# Shaping a minibinder for Arabidopsis PsbP domain-containing protein 2

The surface this binder covers spans the face of several strands, a neighbouring helical stretch and loops rich in lysine and arginine. It belongs to the chloroplastic PsbP domain-containing protein 2 of Arabidopsis thaliana.

Target sequence: MEELQRYTDSNNGFTLLIPSSYTKVEKAGANALFEELNNGSNNIGVVVSPVRIKSLDQFGSPQFVADKLINAEKRKESTKEAEVVSVGERAGLGQQVYEFEYKIDSTRGGIKRVFSAAFVSSNKLYLLNVVHSDKPENPLDSSTRMSLEQVLHSFDALPLT

The binder has 74 residues and three helices.

Starting sequence: MLTKKEKLEKLAEILEKLIEEAENFIGDAEEIEEFIEELNEIIDEDDDDDEIKELYAEAILYALVLLGYFQYNQ

The predicted pose of the binder on its target:
Amino acid sequence: MEELQRYTDSNNGFTLLIPSSYTKVEKAGANALFEELNNGSNNIGVVVSPVRIKSLDQFGSPQFVADKLINAEKRKESTKEAEVVSVGERAGLGQQVYEFEYKIDSTRGGIKRVFSAAFVSSNKLYLLNVVHSDKPENPLDSSTRMSLEQVLHSFDALPLT
Amino acid sequence: MLTKKEKLEKLAEILEKLIEEAENFIGDAEEIEEFIEELNEIIDEDDDDDEIKELYAEAILYALVLLGYFQYNQ
């Protein structure tokens, strides 16, 4: 298993573990984006947006949210196929965190596995996407999957000060 | 103050624009962020109407998926 290091964004109010082989890059539309060294199609991104809700359950159940996310994904011009593989939730710091696993076949880069998490804290919606190639000729191996799952499960809000 | 009908109409208009951007690949991150701001101006913090909340949720989640588009398509 690869070594992981904690990344904290005090300005936006979140934290997660990041594999040592990933580096932070700047990109419009992402509050944080990390790309695997020499393979930017494998990446970890966080988007934070203000919302007019206090908790994610005001949007609906984990399955309802997953269905809306995957339906929007299917509408993208680049998406050939998209499906939800699993849906779950866990407790975070003061809020529930919805967790999802998707499989996406894209005209831009082929078949990908996506681990995603969402939560609402302080009237902001946080969305994590961990994206990794998962092609039949080079599938996502179990060691890498375990590292990416640690990233997924580590995603959380910061304590209020 | 917007009526329920006015809120639903404005939310649906923004959602339709977001769908068009996804299908035609014609937007950028700044434009999507502006749509999120518009969505947040339409809805009141204490709105409890199921129809309004569902349409707002769909539009916000749609916008966030489009922001992820810039992450996936390198």
């Amino acid at each position: 298993m690869e070594e992981l290091q904690r990344y904290t964004d005090s300005n936006n109010g979140f934290t997660l573990l990041i594999p040592s082989s990933y580096t932070k890059v700047e990109k419009a539309g992402a509050n944080a984006l990390f790309e695997e060294l020499n393979n930017g199609s494998n990446n970890i991104g966080v988007v934070v947006s203000p919302v007019r809700i206090k908790s994610l359950d005001q949007f609906g159940s984990p399955q309802f949210v997953a269905d809306k996310l995957i339906n929007a994904e299917k509408r993208k011009e680049s998406t050939k196929e998209a499906e939800v593989v699993s849906v779950g939730e866990r407790a975070g710091l003061g809020q529930q965190v919805y967790e999802f696993e998707y499989k996406i076949d894209s005209t831009r880069g082929g078949i990908k596995r996506v681990f995603s998490a969402a939560f609402v804290s302080s009237n902001k919606l946080y969305l994590l996407n961990v994206v990794h190639s998962d092609k039949p000729e080079n599938p996502l191996d179990s060691s890498t999957r375990m590292s990416l799952e640690q990233v997924l499960h580590s995603f959380d809000a910061l304590p209020l000060t | 103050m917007l009526t329920k009908k006015e809120k639903l109409e404005k939310l649906a208009e923004i959602l339709e624009k977001l769908i068009e951007e996804a299908e035609n690949f014609i937007g950028d991150a700044e434009e999507i962020e502006e749509f999120i701001e518009e969505l947040n101006e339409i809805i009141d913090e204490d709105d409890d109407d199921d129809e309004i909340k569902e349409l707002y949720a769909e539009a916000i989640l749609y916008a966030l998926v489009l922001l992820g588009y810039f992450q996936y398509n390198q």

All structures and changes in binding described here are computed, and none has been checked by experiment. Each candidate is made from the running best and compared with it. Target residues are always identified as such, and the rest belong to the binder.

## A29D, Q71A and Y72A

A29, in helix 2, touches target A28. In helix 3, Q71 meets target L33 and G45 and hydrogen-bonds to the backbone of target N129, while Y72 lies against target N129 and V131.

Q: Which label fits A29D with Q71A and Y72A: beneficial, detrimental or neutral?

A: Detrimental, by prediction, so the starting design stays. D29 bonds to the backbone of target G29, but the alanines give up the old strand contacts. Lost coverage may be the cause, though no single mutation can be blamed.

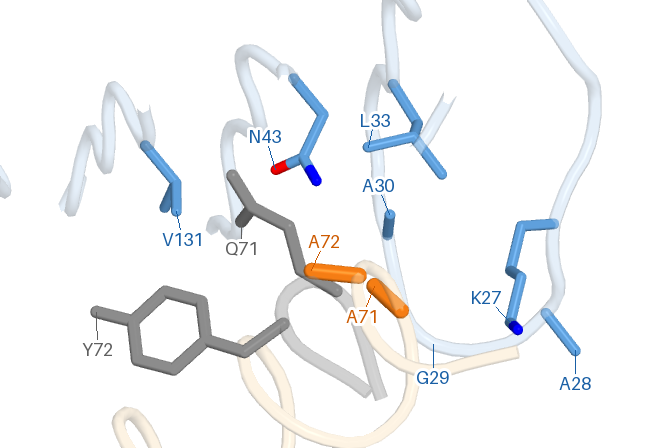
Q71A and Y72A, with old side chains in gray, new ones in orange and target residues, including A30, L33, N43 and V131, in blue. These views use one predicted model apiece and draw its polar contacts as dashes; the text goes by what most predictions agree on, which may be fewer bonds.

## Q71H

Here Q71, with its hydrogen bond to target N129, changes alone.

Q: Is binding worse or better with Q71H?

A: Neither; predicted binding is about the same, and the glutamine stays. Histidine loses the strand contacts and only grazes target K76, while Y69 picks up target N43 and I44. The glutamine's contacts therefore seem replaceable.

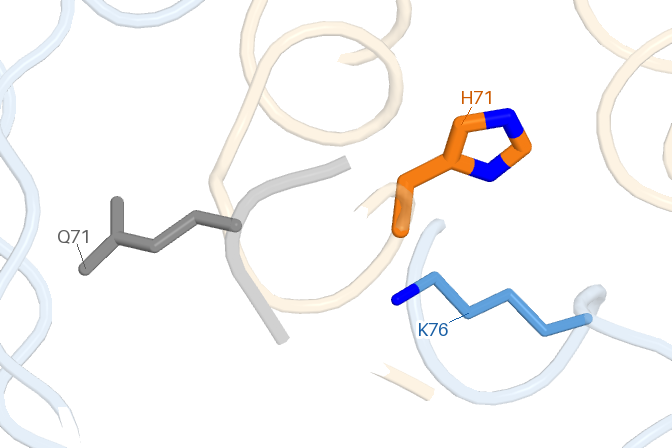
Q71H near target K76, with the old binder laid onto the new pose.

## I43V

I43 sits in the loop after helix 2, against target R52.

Q: How does the I43V candidate compare with the running best in affinity?

A: It is predicted to do slightly better and becomes the running best. Valine keeps the contact, and Y56 now also leans on target R52. The smaller side chain may let that arginine settle more comfortably.

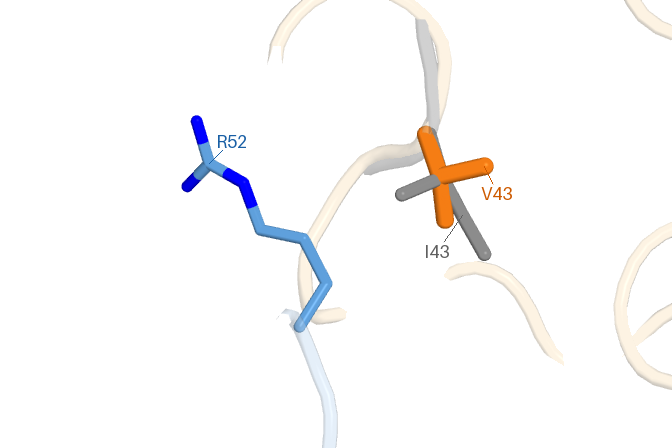
I43V beside target R52.

## E33Y

E33, in helix 2, makes only faint contact with target G29.

Q: Is this binder improved by E33Y?

A: It appears not; modelled binding hardly changes, and the mutation is dropped. Tyrosine bonds to the backbone of target G29 and reaches target V47, but E54 and E58 lose packing against target F64 and K68, respectively. The changes may cancel.

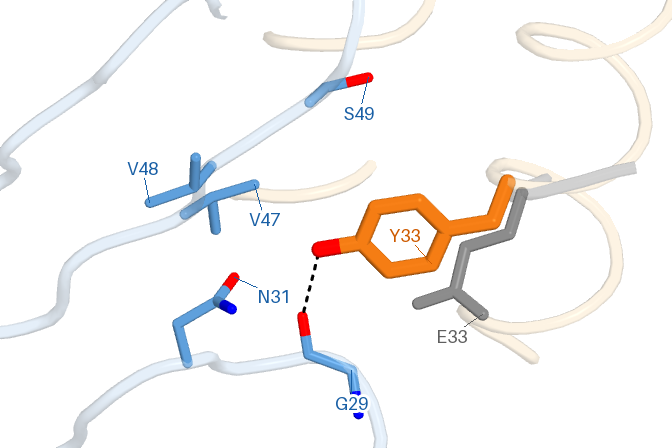
E33Y with target G29, N31, V47, V48 and S49.

## F25Y

F25, in the loop after helix 1, rests on target R108.

Q: A quick check on F25Y: gain, loss or wash?

A: A computed wash, so phenylalanine stays. Tyrosine scarcely reaches target R108, and contacts elsewhere are both made and broken. Close packing here may be dispensable.

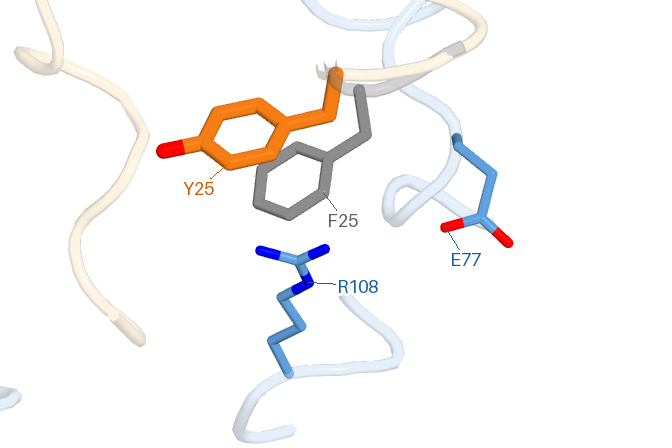
F25Y with target E77 and R108.

## N40E

N40, in helix 2, hydrogen-bonds to the backbone of target P50. It also lies against target R52 and bonds to it through its own backbone.

Q: Is N40E beneficial, detrimental or neutral?

A: Strongly detrimental in the prediction, and it is discarded. Glutamate forms a salt bridge with target R52, but the bond to target P50 disappears and the binder shifts. Asparagine's amide can donate a hydrogen bond to a backbone carbonyl and a carboxylate cannot, which probably outweighs the new charge pair.

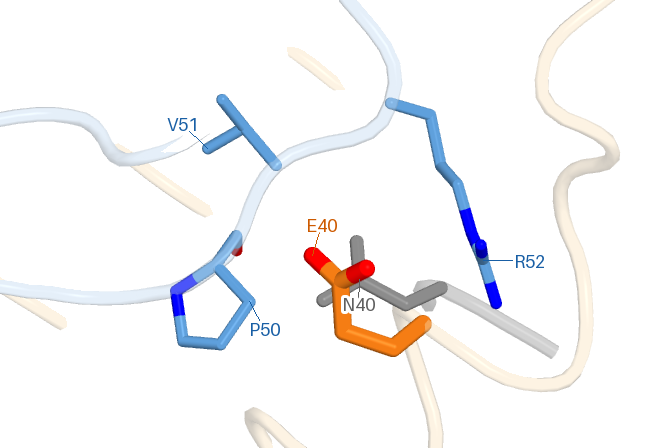
N40E with target P50, V51 and R52.

## K53I, Y62Q and L64K

All three positions lie in helix 3. K53 has no lasting target contact, Y62 rests against target A72 and R75, and L64 touches target L125.

Q: Is binding worse or better with K53I, Y62Q and L64K together?

A: Better, as modelled, and all three are carried forward. K64 hydrogen-bonds to target S49 and the backbones of target V47 and L125, while lying against target L125 and L127. Q62 bonds to target R75 and the backbone of target A72, and I53 merely brushes target Q58 and F59.

Lysine plausibly suits these strands because its hydrocarbon stem covers leucines while its amine reaches nearby oxygens. Still, the credit belongs to the set as a whole.

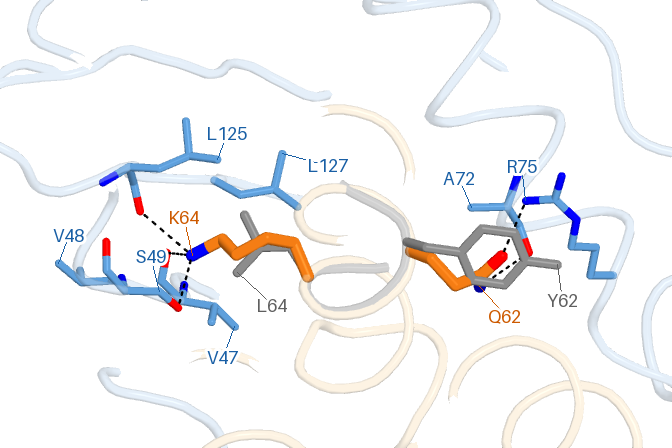
L64K and Y62Q with target V47, S49, A72, R75, L125 and L127.

## Y72R

In the running best, Y72, near the end of helix 3, no longer holds a steady contact with the target.

Q: How does the affinity of the Y72R candidate compare with that of the running best?

A: It is expected to outperform the running best, and takes its place. Arginine lies against target N43 and V131, and Q71 gains contact with target A30. A long, flexible side chain probably reaches this patch more easily than a rigid ring.

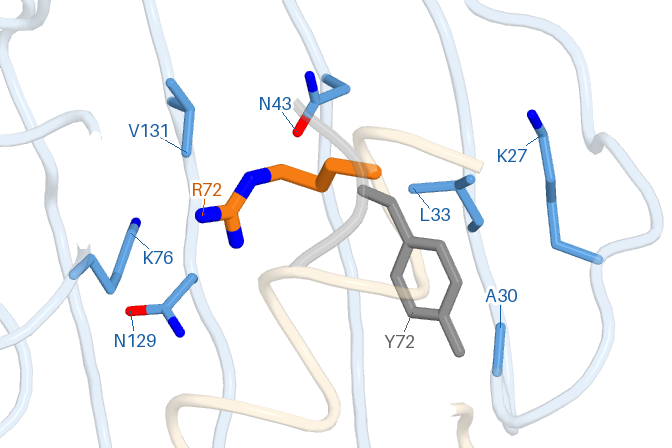
Y72R with target L33, N43, N129 and V131.

## E23R, I60Q and V65F

E23, in helix 1, shares a backbone hydrogen bond with target R75. In helix 3, I60 touches target V51 and F59, and V65 touches target A72.

Q: Do E23R, I60Q and V65F improve the binder?

A: It appears not; predicted binding is far worse, and the set is dropped. R23 loses the backbone bond, Q60 keeps isoleucine's partners, and F65 extends to target E73 and K76. Possible causes include repulsion near target R75, a polar amide on a hydrophobic patch and crowding by the ring, but this candidate cannot separate them.

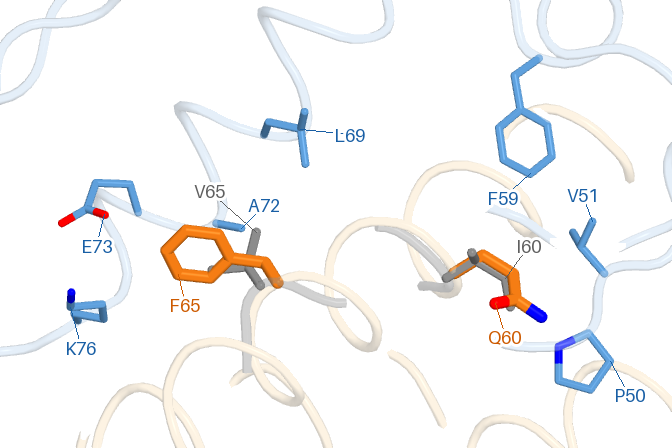
V65F and I60Q with target V51, F59, A72, E73 and K76.

## R72N

R72 lies across target N43 and V131.

Q: Is R72N a gain, a loss or a wash?

A: A slight predicted loss, so arginine stays. Asparagine only skims target N43, K112 and V131, consistent with reach being useful here.

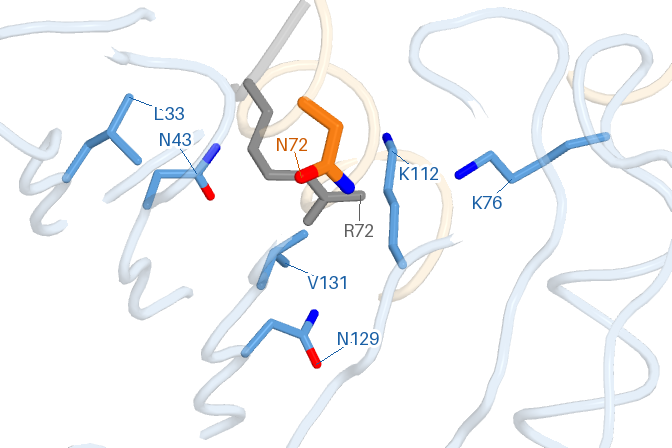
R72N with target N43, K112, N129 and V131.

## N40Y, E45Y and Q74V

N40 bonds to the backbone of target P50 and touches target R52. Loop residue E45 forms a salt bridge with target K54 and a hydrogen bond with target N123. The terminal Q74 just grazes target K27.

Q: Which label suits N40Y with E45Y and Q74V: beneficial, detrimental or neutral?

A: Detrimental by a large computed margin, and none is kept. The binder cannot be placed reliably on the target, so there are no new contacts to interpret. Losing the asparagine may contribute, as N40E suggests, but the other mutations could matter too.

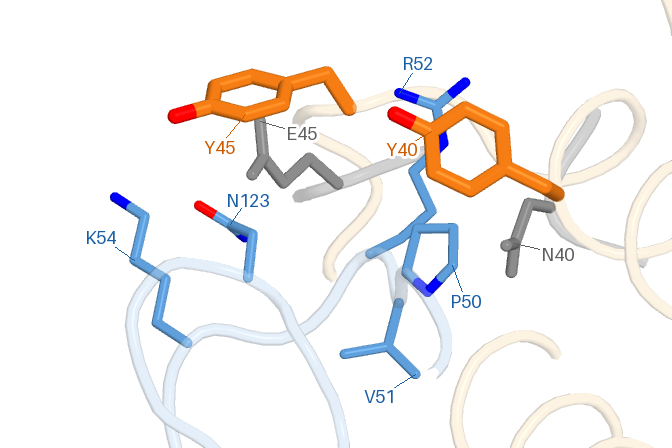
N40Y and E45Y with target P50, V51, R52, K54 and N123.

## A57I

A57, in helix 3, sits against target F59.

Q: Does A57I make binding worse or better?

A: Neither; the prediction is essentially unchanged, and alanine stays. Isoleucine still touches target F59, but Y56 and I60 lose contact with that ring. The added bulk may simply displace its neighbours.

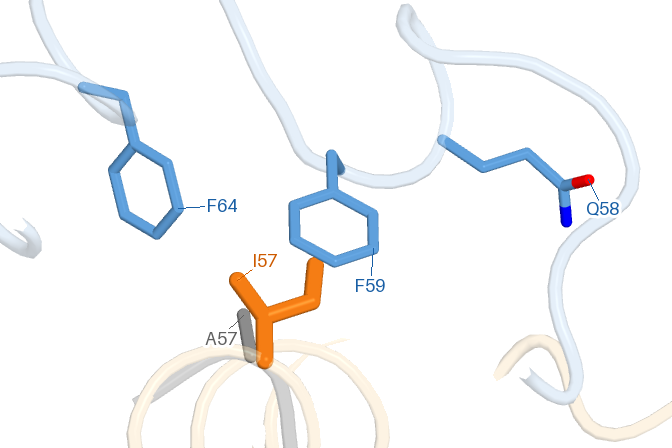
A57I with target Q58, F59 and F64.

## L61Y

L61, in the middle of helix 3, nestles among target F59, K68 and L69.

Q: Where does the L61Y candidate stand against the running best in affinity?

A: It is predicted to fall far short, and leucine stays. Tyrosine also reaches target V65 and L125, but V43 loses its backbone bond to target R52, I60 leaves target F59, and K64 loses packing against target S49. The larger, more polar ring probably fits this pocket poorly and disturbs the surrounding interface.

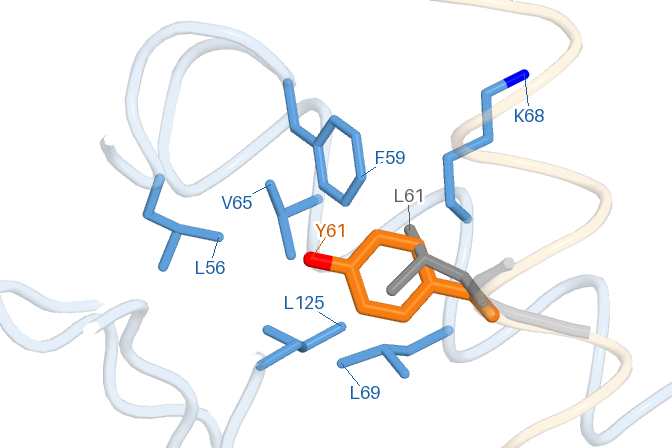
L61Y with target F59, V65, K68, L69 and L125.

## N73D

N73, at the end of helix 3, has only a glancing contact with target R108.

Q: Is the binder improved by N73D?

A: It appears not; modelled binding worsens, and asparagine stays. Aspartate forms salt bridges with target K76 and K112, while I60 loses target V51, Y69 its bond to target S78, and R72 its contact with target N43. The new charge pairs may not repay those losses and the cost of shedding water.

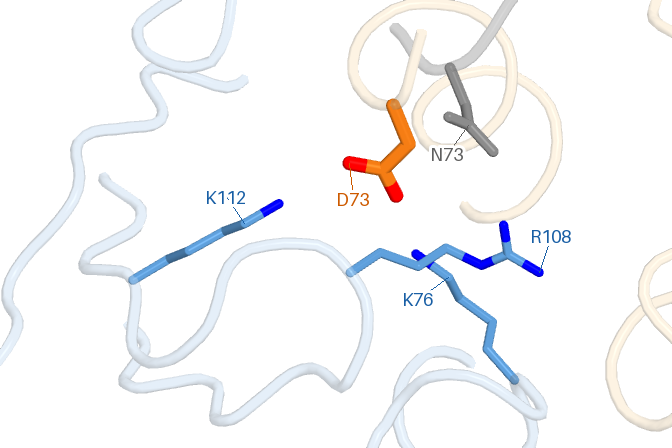
N73D with target K76, R108 and K112.

## The resulting design

The overall best carries I43V, K53I, Y62Q, L64K and Y72R. It is predicted to bind far better than the starting design, and its interface is modelled with confidence.

Final sequence: MLTKKEKLEKLAEILEKLIEEAENFIGDAEEIEEFIEELNEIVDEDDDDDEIIELYAEAILQAKVLLGYFQRNQ

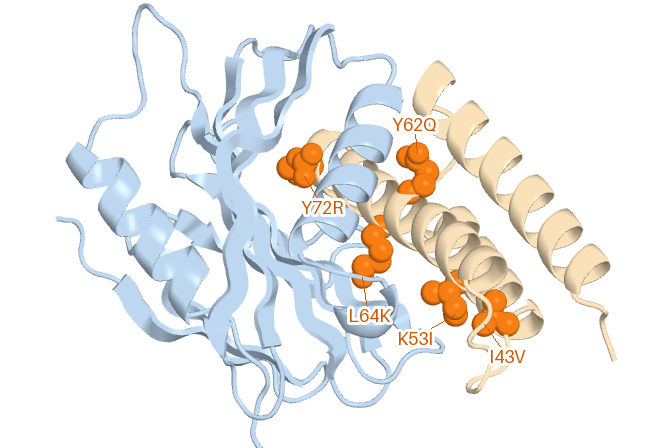
The whole final complex, with the target in pale blue, the binder in pale orange and side chains that differ from the start as orange spheres.

## What this target wants from a binder

The predictions favor an interface built around helix 3, with A57, I60 and L61 forming a hydrophobic patch against target F59. Leucine is strongly preferred to tyrosine at position 61, and extra bulk at 57 brings nothing. Beside this patch, they favor Q62 and K64, whose side chains bond to the target backbone, although these are tested only together with I53. At position 72, arginine's long reach toward target N43 and V131 fares best.

Along the target loop from P50 to K54, the predictions favor a hydrogen-bond-donating asparagine at binder position 40 and, slightly, the smaller valine at 43, with E45 pairing with target K54. Positions 25, 33 and 71 tolerate the single mutations tried without benefiting.

The predictions disfavor acidic side chains at 40 and 73 despite their new salt bridges, and also the combinations that include alanines at 71 and 72, Q60 with F65, or tyrosines at 40 and 45. On this surface, a new contact is best judged alongside those it displaces.